# Nanobody replacements against Q08BA6

The target is the protein with UniProt accession Q08BA6.

Target sequence: ESEYEERRDAEARRVKSGIKQASIFTLEECARIEAKIDEVVAKADKGLYREHTVDRAPLRNKYFFGEGYTYGAQLEKRGPGQERLYSKGEVDDIPDWVHELVIDRLVTHGVIPEGFVNSAVINDYQPGGCIVSHVDPIHIFERPIVSVSFFSDSALCFGCKFLFKPIRVSEPVLHLPVRRGSVTVLSGYAADDITHCIRPQDIKERRAVIILRKTRADAPRLDS

Starting nanobody, numbered sequentially along the chain: EVQLVESGGGLVKPGGSLRLSCAASGFTFSEYAAAWFRQAPGKEREFVSAIWSGGSTTYADSVKGRFTISRDNAKNSLYLQMNSLRAEDTAVYYCAADHWVQYGSLPSEYDYWGQGTLVTVSS

Predicted starting complex, target first:
């Protein structure tokens, strides 16, 4: 009804207030970075990374660098706030090419300050892959959450509920395009106060994302 | 100094083709999103097409299948190939560019604009 539409439009505006996007990475830079992502995949397939660097799921693999954390089946207790950083040395360091080709470019363009990033995750999706609605753990990571898209275009959906058997996804409050070579910066309401997901229909071709974050100084860690 | 200069406009018959060019200078064009807009007399400026630094493109529904946006970063140039032209395509066409482009279709997303080139589609 009219009242429902007004609240939904208001929430969409609040979400938008926490989002910035920039076109930065050129065709040549994208191709070079994509080749490096393929090298990561190949190295992982040969078993050459530490155990907690690689997380495999149907149609989506994740590669954690610098810092990694427990979630899903790895948690002793389930639910928000239960995530913990792995002990130092449990994941591989951020590769030099991520600094050189991605992080430094973001610093040069004023997206993030020098020295901000200590966590980089590569998510690699096959067609039909998805990530369920979530909030990046507030007790683990500072804001902003910065990501750069590669291979193909997709969309980041805010405020969806996932139902299963079969997979059904509610209408998003905001359907945000995420384009190859473009940077997305989440802060405020968009990062903290609403869930985000990627729907299976929004991954039509192989897609990857590099997510760049800083862990909080007080982030809880597994016993060392 | 940042400049965008459009060229290639002119008079063409319905069903015809025309290719517009936009020459960019004074900035690293390859890192920018770029777009074409058009404005017919007495109407508001209308989105035509956009292209991002990574190659992604979007088109207004009214031009899909007929117009093709492209870029040549070595020449710092943006292009619009217009086929199957119609009388309603008559307008001044503008080139625009910016880094901070989210949807591509909003004129407010772009700080840099050309002066425009006139396309007239008439018998």
């Amino acid at each position: 009804e009219s009242e429902y539409e007004e609240r939904r439009d208001a929430e969409a505006r609040r979400v938008k207030s926490g989002i910035k996007q920039a076109s930065i990475f050129t065709l040549e830079e994208c191709a070079r970075i994509e080749a490096k992502i393929d090298e990561v995949v190949a190295k992982a397939d040969k078993g050459l990374y530490r155990e907690h660097t690689v997380d495999r799921a149907p149609l989506r693999n994740k590669y954690f660098f610098g810092e990694g954390y427990t979630y899903g089946a790895q948690l002793e207790k389930r639910g928000p706030g239960q995530e913990r950083l792995y002990s130092k040395g449990e994941v591989d360091d951020i590769p030099d090419w991520v600094h050189e080709l991605v992080i430094d470019r973001l610093v040069t363009h004023g997206v993030i300050p020098e020295g901000f990033v200590n966590s980089a995750v590569i998510n690699d999706y096959q067609p039909g892959g998805c990530i369920v609605s979530h909030v990046d753990p507030i007790h683990i990571f500072e804001r902003p959450i910065v990501s750069v898209s590669f291979f193909s275009d997709s969309a980041l959906c805010f405020g969806c509920k996932f139902l299963f058997k079969p997979i059904r996804v509610s209408e998003p409050v905001l359907h945000l395009p995420v384009r190859r070579g473009s940077v997305t910066v989440l802060s405020g309401y968009a990062a903290d106060d609403i869930t985000h997901c990627i729907r299976p229909q929004d991954i039509k071709e192989r897609r990857a994302v590099i997510i760049l974050r800083k862990t909080r100084a007080d982030a809880p860690r597994l016993d060392s | 100094e940042v400049q965008l200069v459009e060229s290639g406009g002119g008079l063409v018959k319905p069903g015809g083709s025309l290719r517009l060019s936009c020459a960019a200078s004074g900035f690293t064009f390859s890192e920018y999103a770029a777009a074409w807009f058009r404005q017919a007399p007495g109407k508001e400026r209308e989105f035509v097409s956009a292209i991002w630094s990574g190659g992604s493109t979007t088109y207004a529904d009214s031009v899909k299948g007929r117009f093709t946006i492209s870029r040549d970063n070595a020449k710092n140039s943006l292009y619009l190939q217009m086929n199957s032209l119609r009388a309603e395509d008559t307008a001044v066409y503008y080139c625009a560019a910016d880094h901070w482009v989210q949807y591509g279709s909003l004129p407010s997303e772009y700080d840099y604009w050309g002066q425009g080139t006139l396309v007239t589609v008439s018998s």

All structures and changes in binding described here are computational predictions, and none has been checked by experiment.

1. What happens when the binder's CDR3 takes V101I and Q102E? The mutant probably underperforms in silico, so the starting design remains the running best. Binder Q102 hydrogen-bonds to target Q21 and packs against Q21 and L176, whereas E102 keeps only the Q21 packing. Position 101 merely grazes the target either way. The lost contacts may matter, but neither replacement is tested alone.

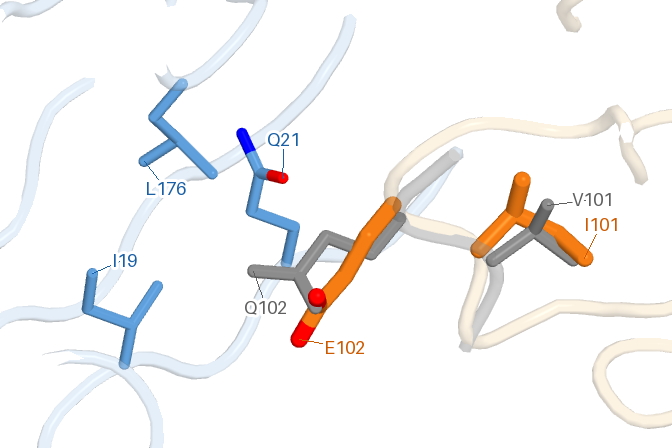
V101I and Q102E beside target I19, Q21 and L176, with old side chains gray, new ones orange and target residues blue. Only one of the repeated predictions is pictured each time, with dashes for its possible hydrogen bonds; the text follows the consensus of the predictions, so the two can differ.

2. How does G54Y in CDR2 fare? Predicted binding is weaker, and glycine stays. The backbone of binder G54 hydrogen-bonds to target R180, while Y54 has no lasting contact and the nanobody sits differently. A bulky ring may not fit the original arrangement.

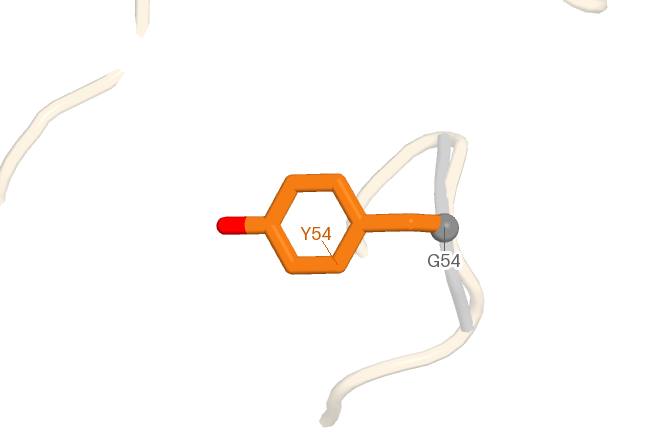
G54Y, with the old binder overlaid on the new pose and no target residue close enough to draw.

3. What do Q102D and S108E in CDR3 do? The pair is predicted to be strongly deleterious and is dropped. Binder Q102 contacts target Q21 and L176, and S108 has no steady partner. The mutant cannot be placed reliably on the target, so contacts cannot show which replacement is responsible.

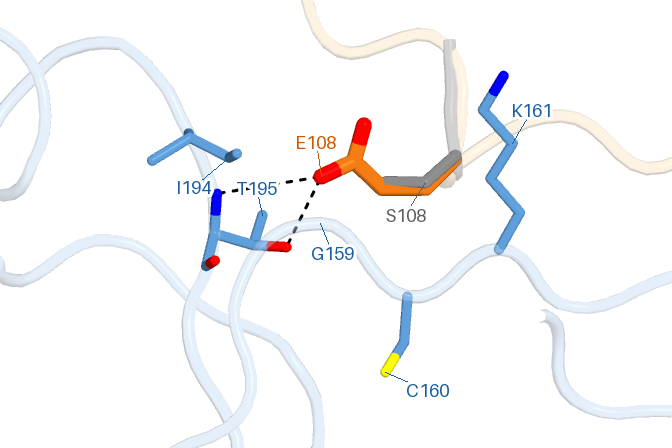
S108E near target G159, C160, K161, I194 and T195, with the old binder overlaid on the new pose.

4. How does Q102T compare? It comes out ahead in the prediction and becomes the running best. Binder T102 keeps the hydrogen bond and packing with target Q21, gives up L176, and adds a hydrogen bond from its backbone to target R179. Threonine's short polar side chain may satisfy Q21 while letting the loop settle nearer R179.

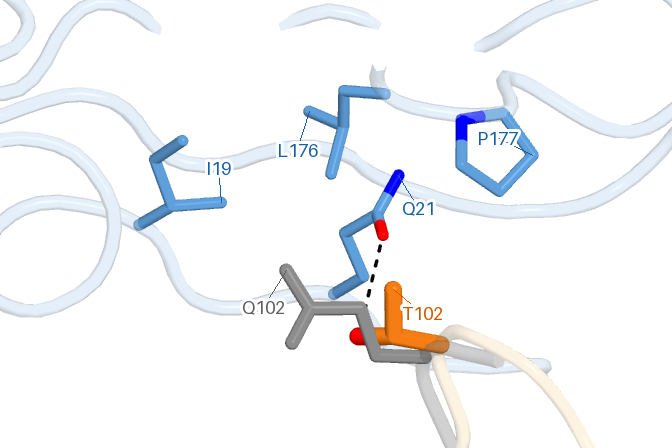
Q102T beside target I19, Q21, L176 and P177.

5. What follows from T102L with S108E? This mutant is expected to be a much weaker binder and is set aside. No dependable pose takes the place of the one in which binder T102 bonds to target Q21 and R179. Leucine's side chain cannot hydrogen-bond, but its effect is not separated from that of S108E.

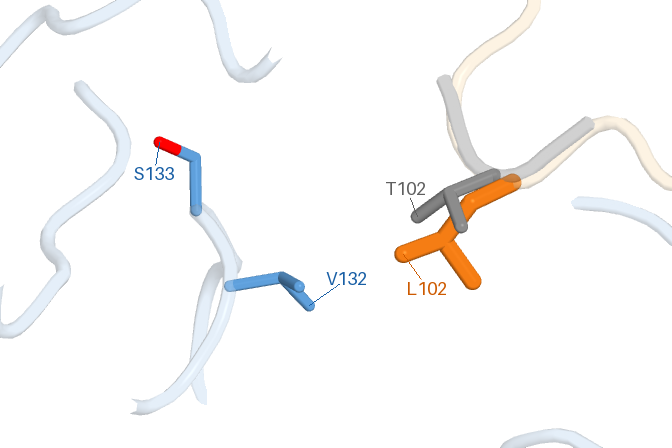
T102L near target V132 and S133, with the old binder overlaid on the new pose.

6. What is the effect of T102D? It underperforms in silico, so threonine stays. Binder D102 gains a salt bridge to target K16 and still rests against Q21, but loses the hydrogen bonds to Q21 and R179. The new charge pair apparently does not repay those losses, perhaps because a carboxylate is costly to remove from water.

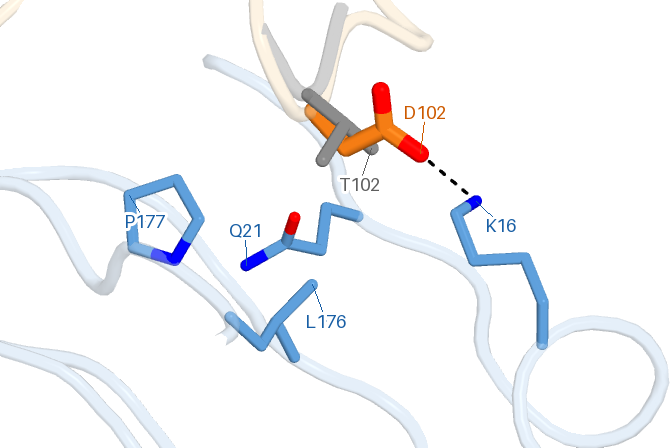
T102D beside target K16, Q21, L176 and P177.

7. How do T102Q, S105Y and S108E perform together in CDR3? Predicted binding is stronger, and all three enter the running best. The restored binder Q102 hydrogen-bonds to target Q21 and regains L176 packing, without the R179 bond. Positions 105 and 108 have no steady target contact before or after. Since glutamine previously trailed threonine, the gain plausibly involves Y105, E108 or both, though contacts do not explain it.

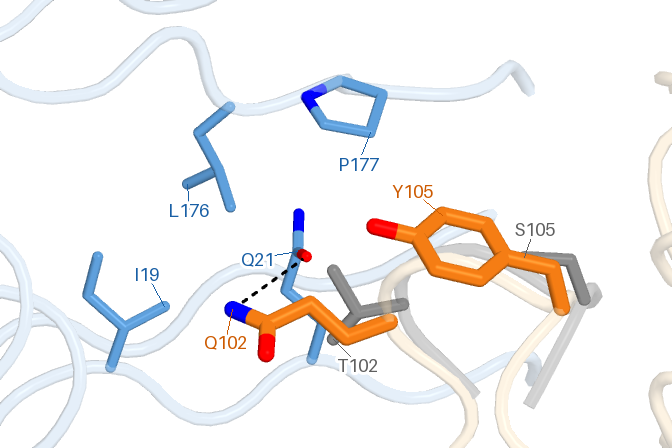
T102Q and S105Y, shown with target I19, Q21, L176 and P177.

8. What does A50T in CDR2 change? It is predicted to be neutral and is not kept. Neither side chain engages the target steadily. Elsewhere, binder G54 gains a backbone-to-backbone hydrogen bond with target F25, while the backbone of binder E31 loses its bond to target S23. These shifts may cancel.

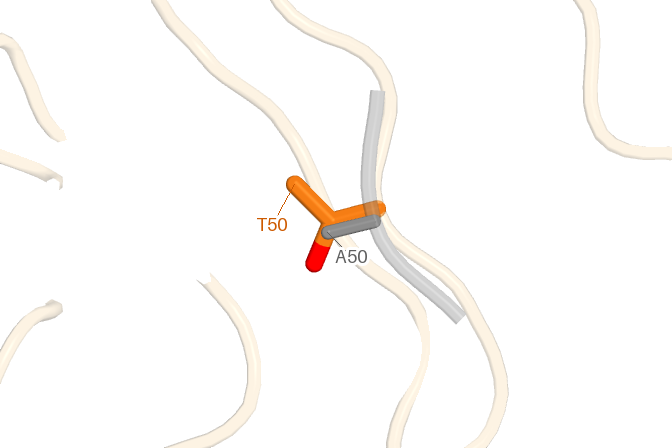
A50T, with no target residue close enough to draw.

9. What about A50T combined with Q102M? The mutant comes out far behind in the prediction, leaving the running best unchanged. Methionine lacks the amide with which binder Q102 bonds to target Q21, but there is no trustworthy pose from which to read new contacts. A50T alone is neutral, which points to Q102M or the combination in this background.

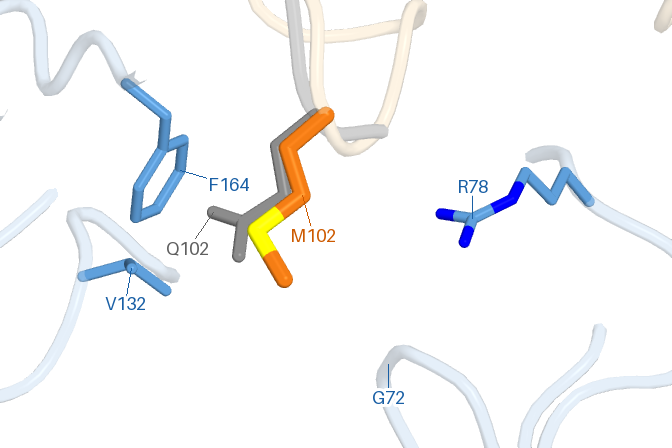
Q102M near target G72, R78, V132 and F164, with the old binder overlaid on the new pose.

10. How does CDR3 respond to W100F and Y105S? Predicted binding is much weaker, and both are discarded. Binder W100 lies against target K20, Q21 and A22, whereas Y105 has no stable contact. The mutant finds no convincing placement. A smaller ring may cover that patch less well, but undoing S105Y could also contribute.

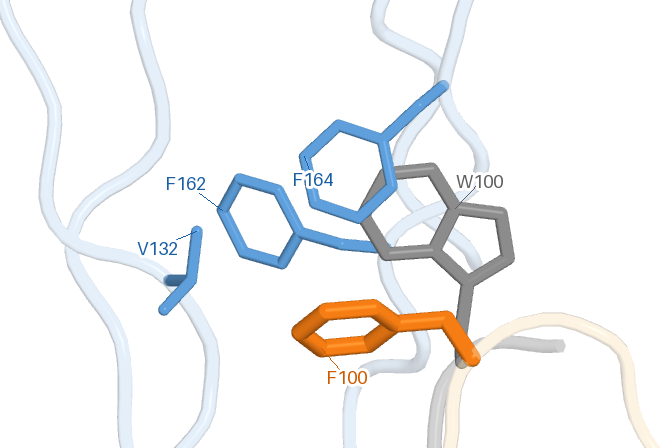
W100F near target V132, F162 and F164, with the old binder overlaid on the new pose.

11. What does F27R in CDR1 do? It is predicted to be beneficial and joins the running best. Neither residue at binder position 27 contacts the target steadily, and binder E31 now approaches the like-charged target E29, which would not normally help. Direct contacts do not explain the gain. Arginine might reshape the loop or offset nearby negative charge.

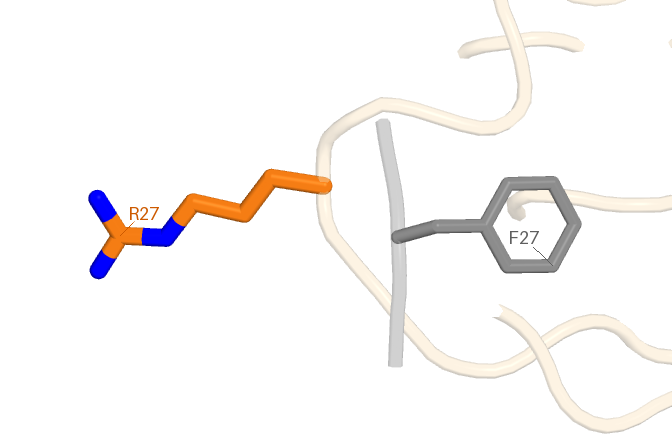
F27R, with the old binder overlaid on the new pose and no target residue close enough to draw.

12. How does Q102M fare on its own? Predicted binding is about the same, so glutamine stays. In the running best, binder Q102 now hydrogen-bonds and packs with target Q21 while its backbone bonds to R179. M102 keeps that backbone bond, loses the Q21 hydrogen bond, and packs against target I19, Q21 and L176. Extra nonpolar contact seems to compensate here.

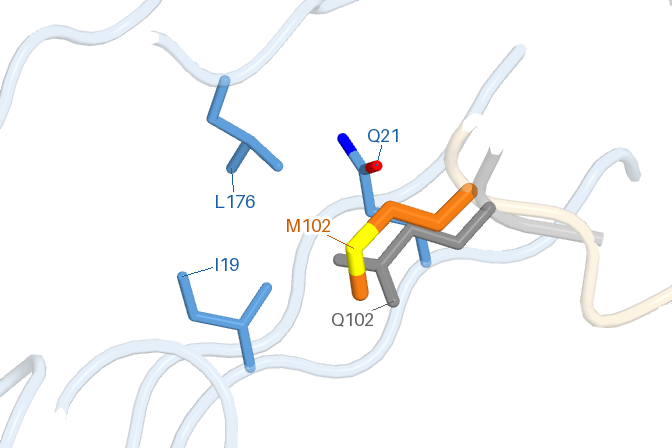
Q102M beside target I19, Q21 and L176.

13. What results from S30N in CDR1 together with A50T and Q102M? The mutant comes out level in the prediction and is not carried forward. Binder N30 packs against target T26, which S30 only brushes. M102 again trades the Q21 hydrogen bond for wider packing, and T50 has no steady partner. Binder N73 gains a hydrogen bond to target E28, and binder V101 pairs backbones with target Q21, yet these additions bring no net advantage.

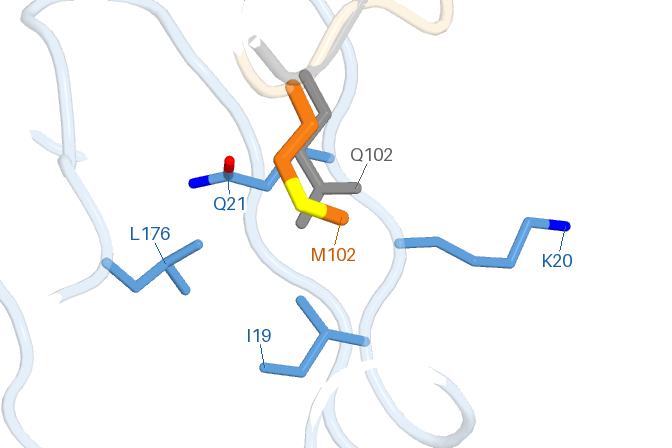
Q102M beside target I19, K20, Q21 and L176.

14. What happens with S53E in CDR2? It underperforms severely in silico, and serine is retained. Binder S53 hydrogen-bonds to target S23 and to the backbone of I24, F25 and L27, while the mutant has no reliable pose. A longer, charged side chain probably cannot fit this close network.

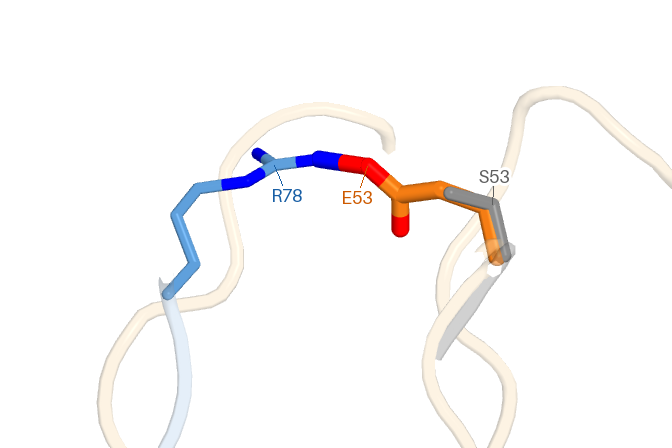
S53E near target R78, with the old binder overlaid on the new pose.

15. How do W52T and S53Q in CDR2 fare with W100S in CDR3? The mutant is expected to be a far weaker binder, and the running best stands. Binder W52 lies against target R179, S53 holds its hydrogen-bond network, and W100 covers target K20, Q21, A22 and V111. With all three replaced, no credible pose emerges. Lost aromatic surface and crowding at position 53 are plausible causes that cannot be separated.

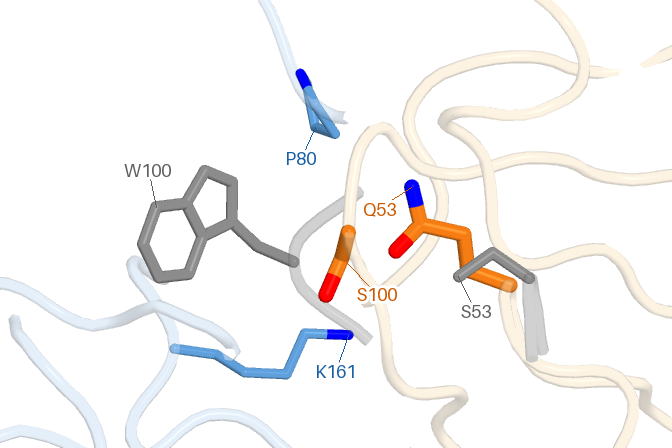
S53Q and W100S near target P80 and K161, with the old binder overlaid on the new pose.

The overall best design carries F27R, S105Y and S108E, with Q102 as at the start. It comes out far ahead of the starting nanobody in the prediction, and its interface is modelled with confidence.

Final sequence: EVQLVESGGGLVKPGGSLRLSCAASGRTFSEYAAAWFRQAPGKEREFVSAIWSGGSTTYADSVKGRFTISRDNAKNSLYLQMNSLRAEDTAVYYCAADHWVQYGYLPEEYDYWGQGTLVTVSS

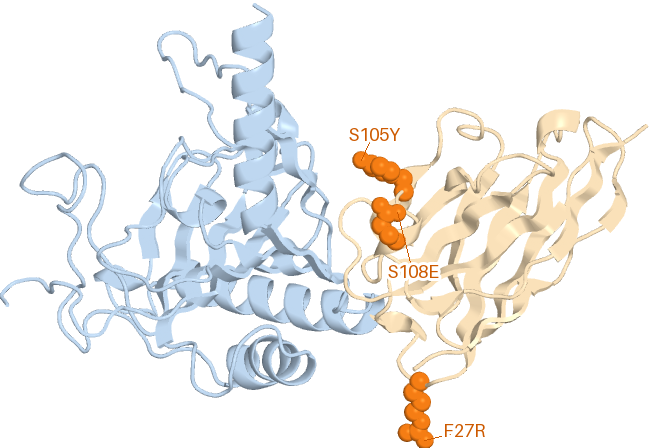
The whole final complex, with the target pale blue, the binder pale orange and side chains that differ from the start as orange spheres.

The predictions favor a binder that hydrogen-bonds along target S23 to L27. Binder E31, A33, S53 and H99 converge on S23, and position 53 appears to need a small polar side chain. Acidic E31 also pairs with target R105 and bonds to H109. Large aromatics flank this network, with binder W52 on target R179 and W100 on target K20 to A22 and V111, although neither is replaced alone. Binder G54 bonds to target R180, and binder S56 to target D153.

At binder position 102, the predictions favor an uncharged side chain against target Q21. Threonine and glutamine both serve, while methionine is tolerated only in the mutants carrying R27. They also favor R27 and the combination of Y105 and E108, despite their lack of steady target contacts. They disfavor acidic residues at 102, tyrosine at 54, glutamate at 53, and combinations that shrink the interface tryptophans.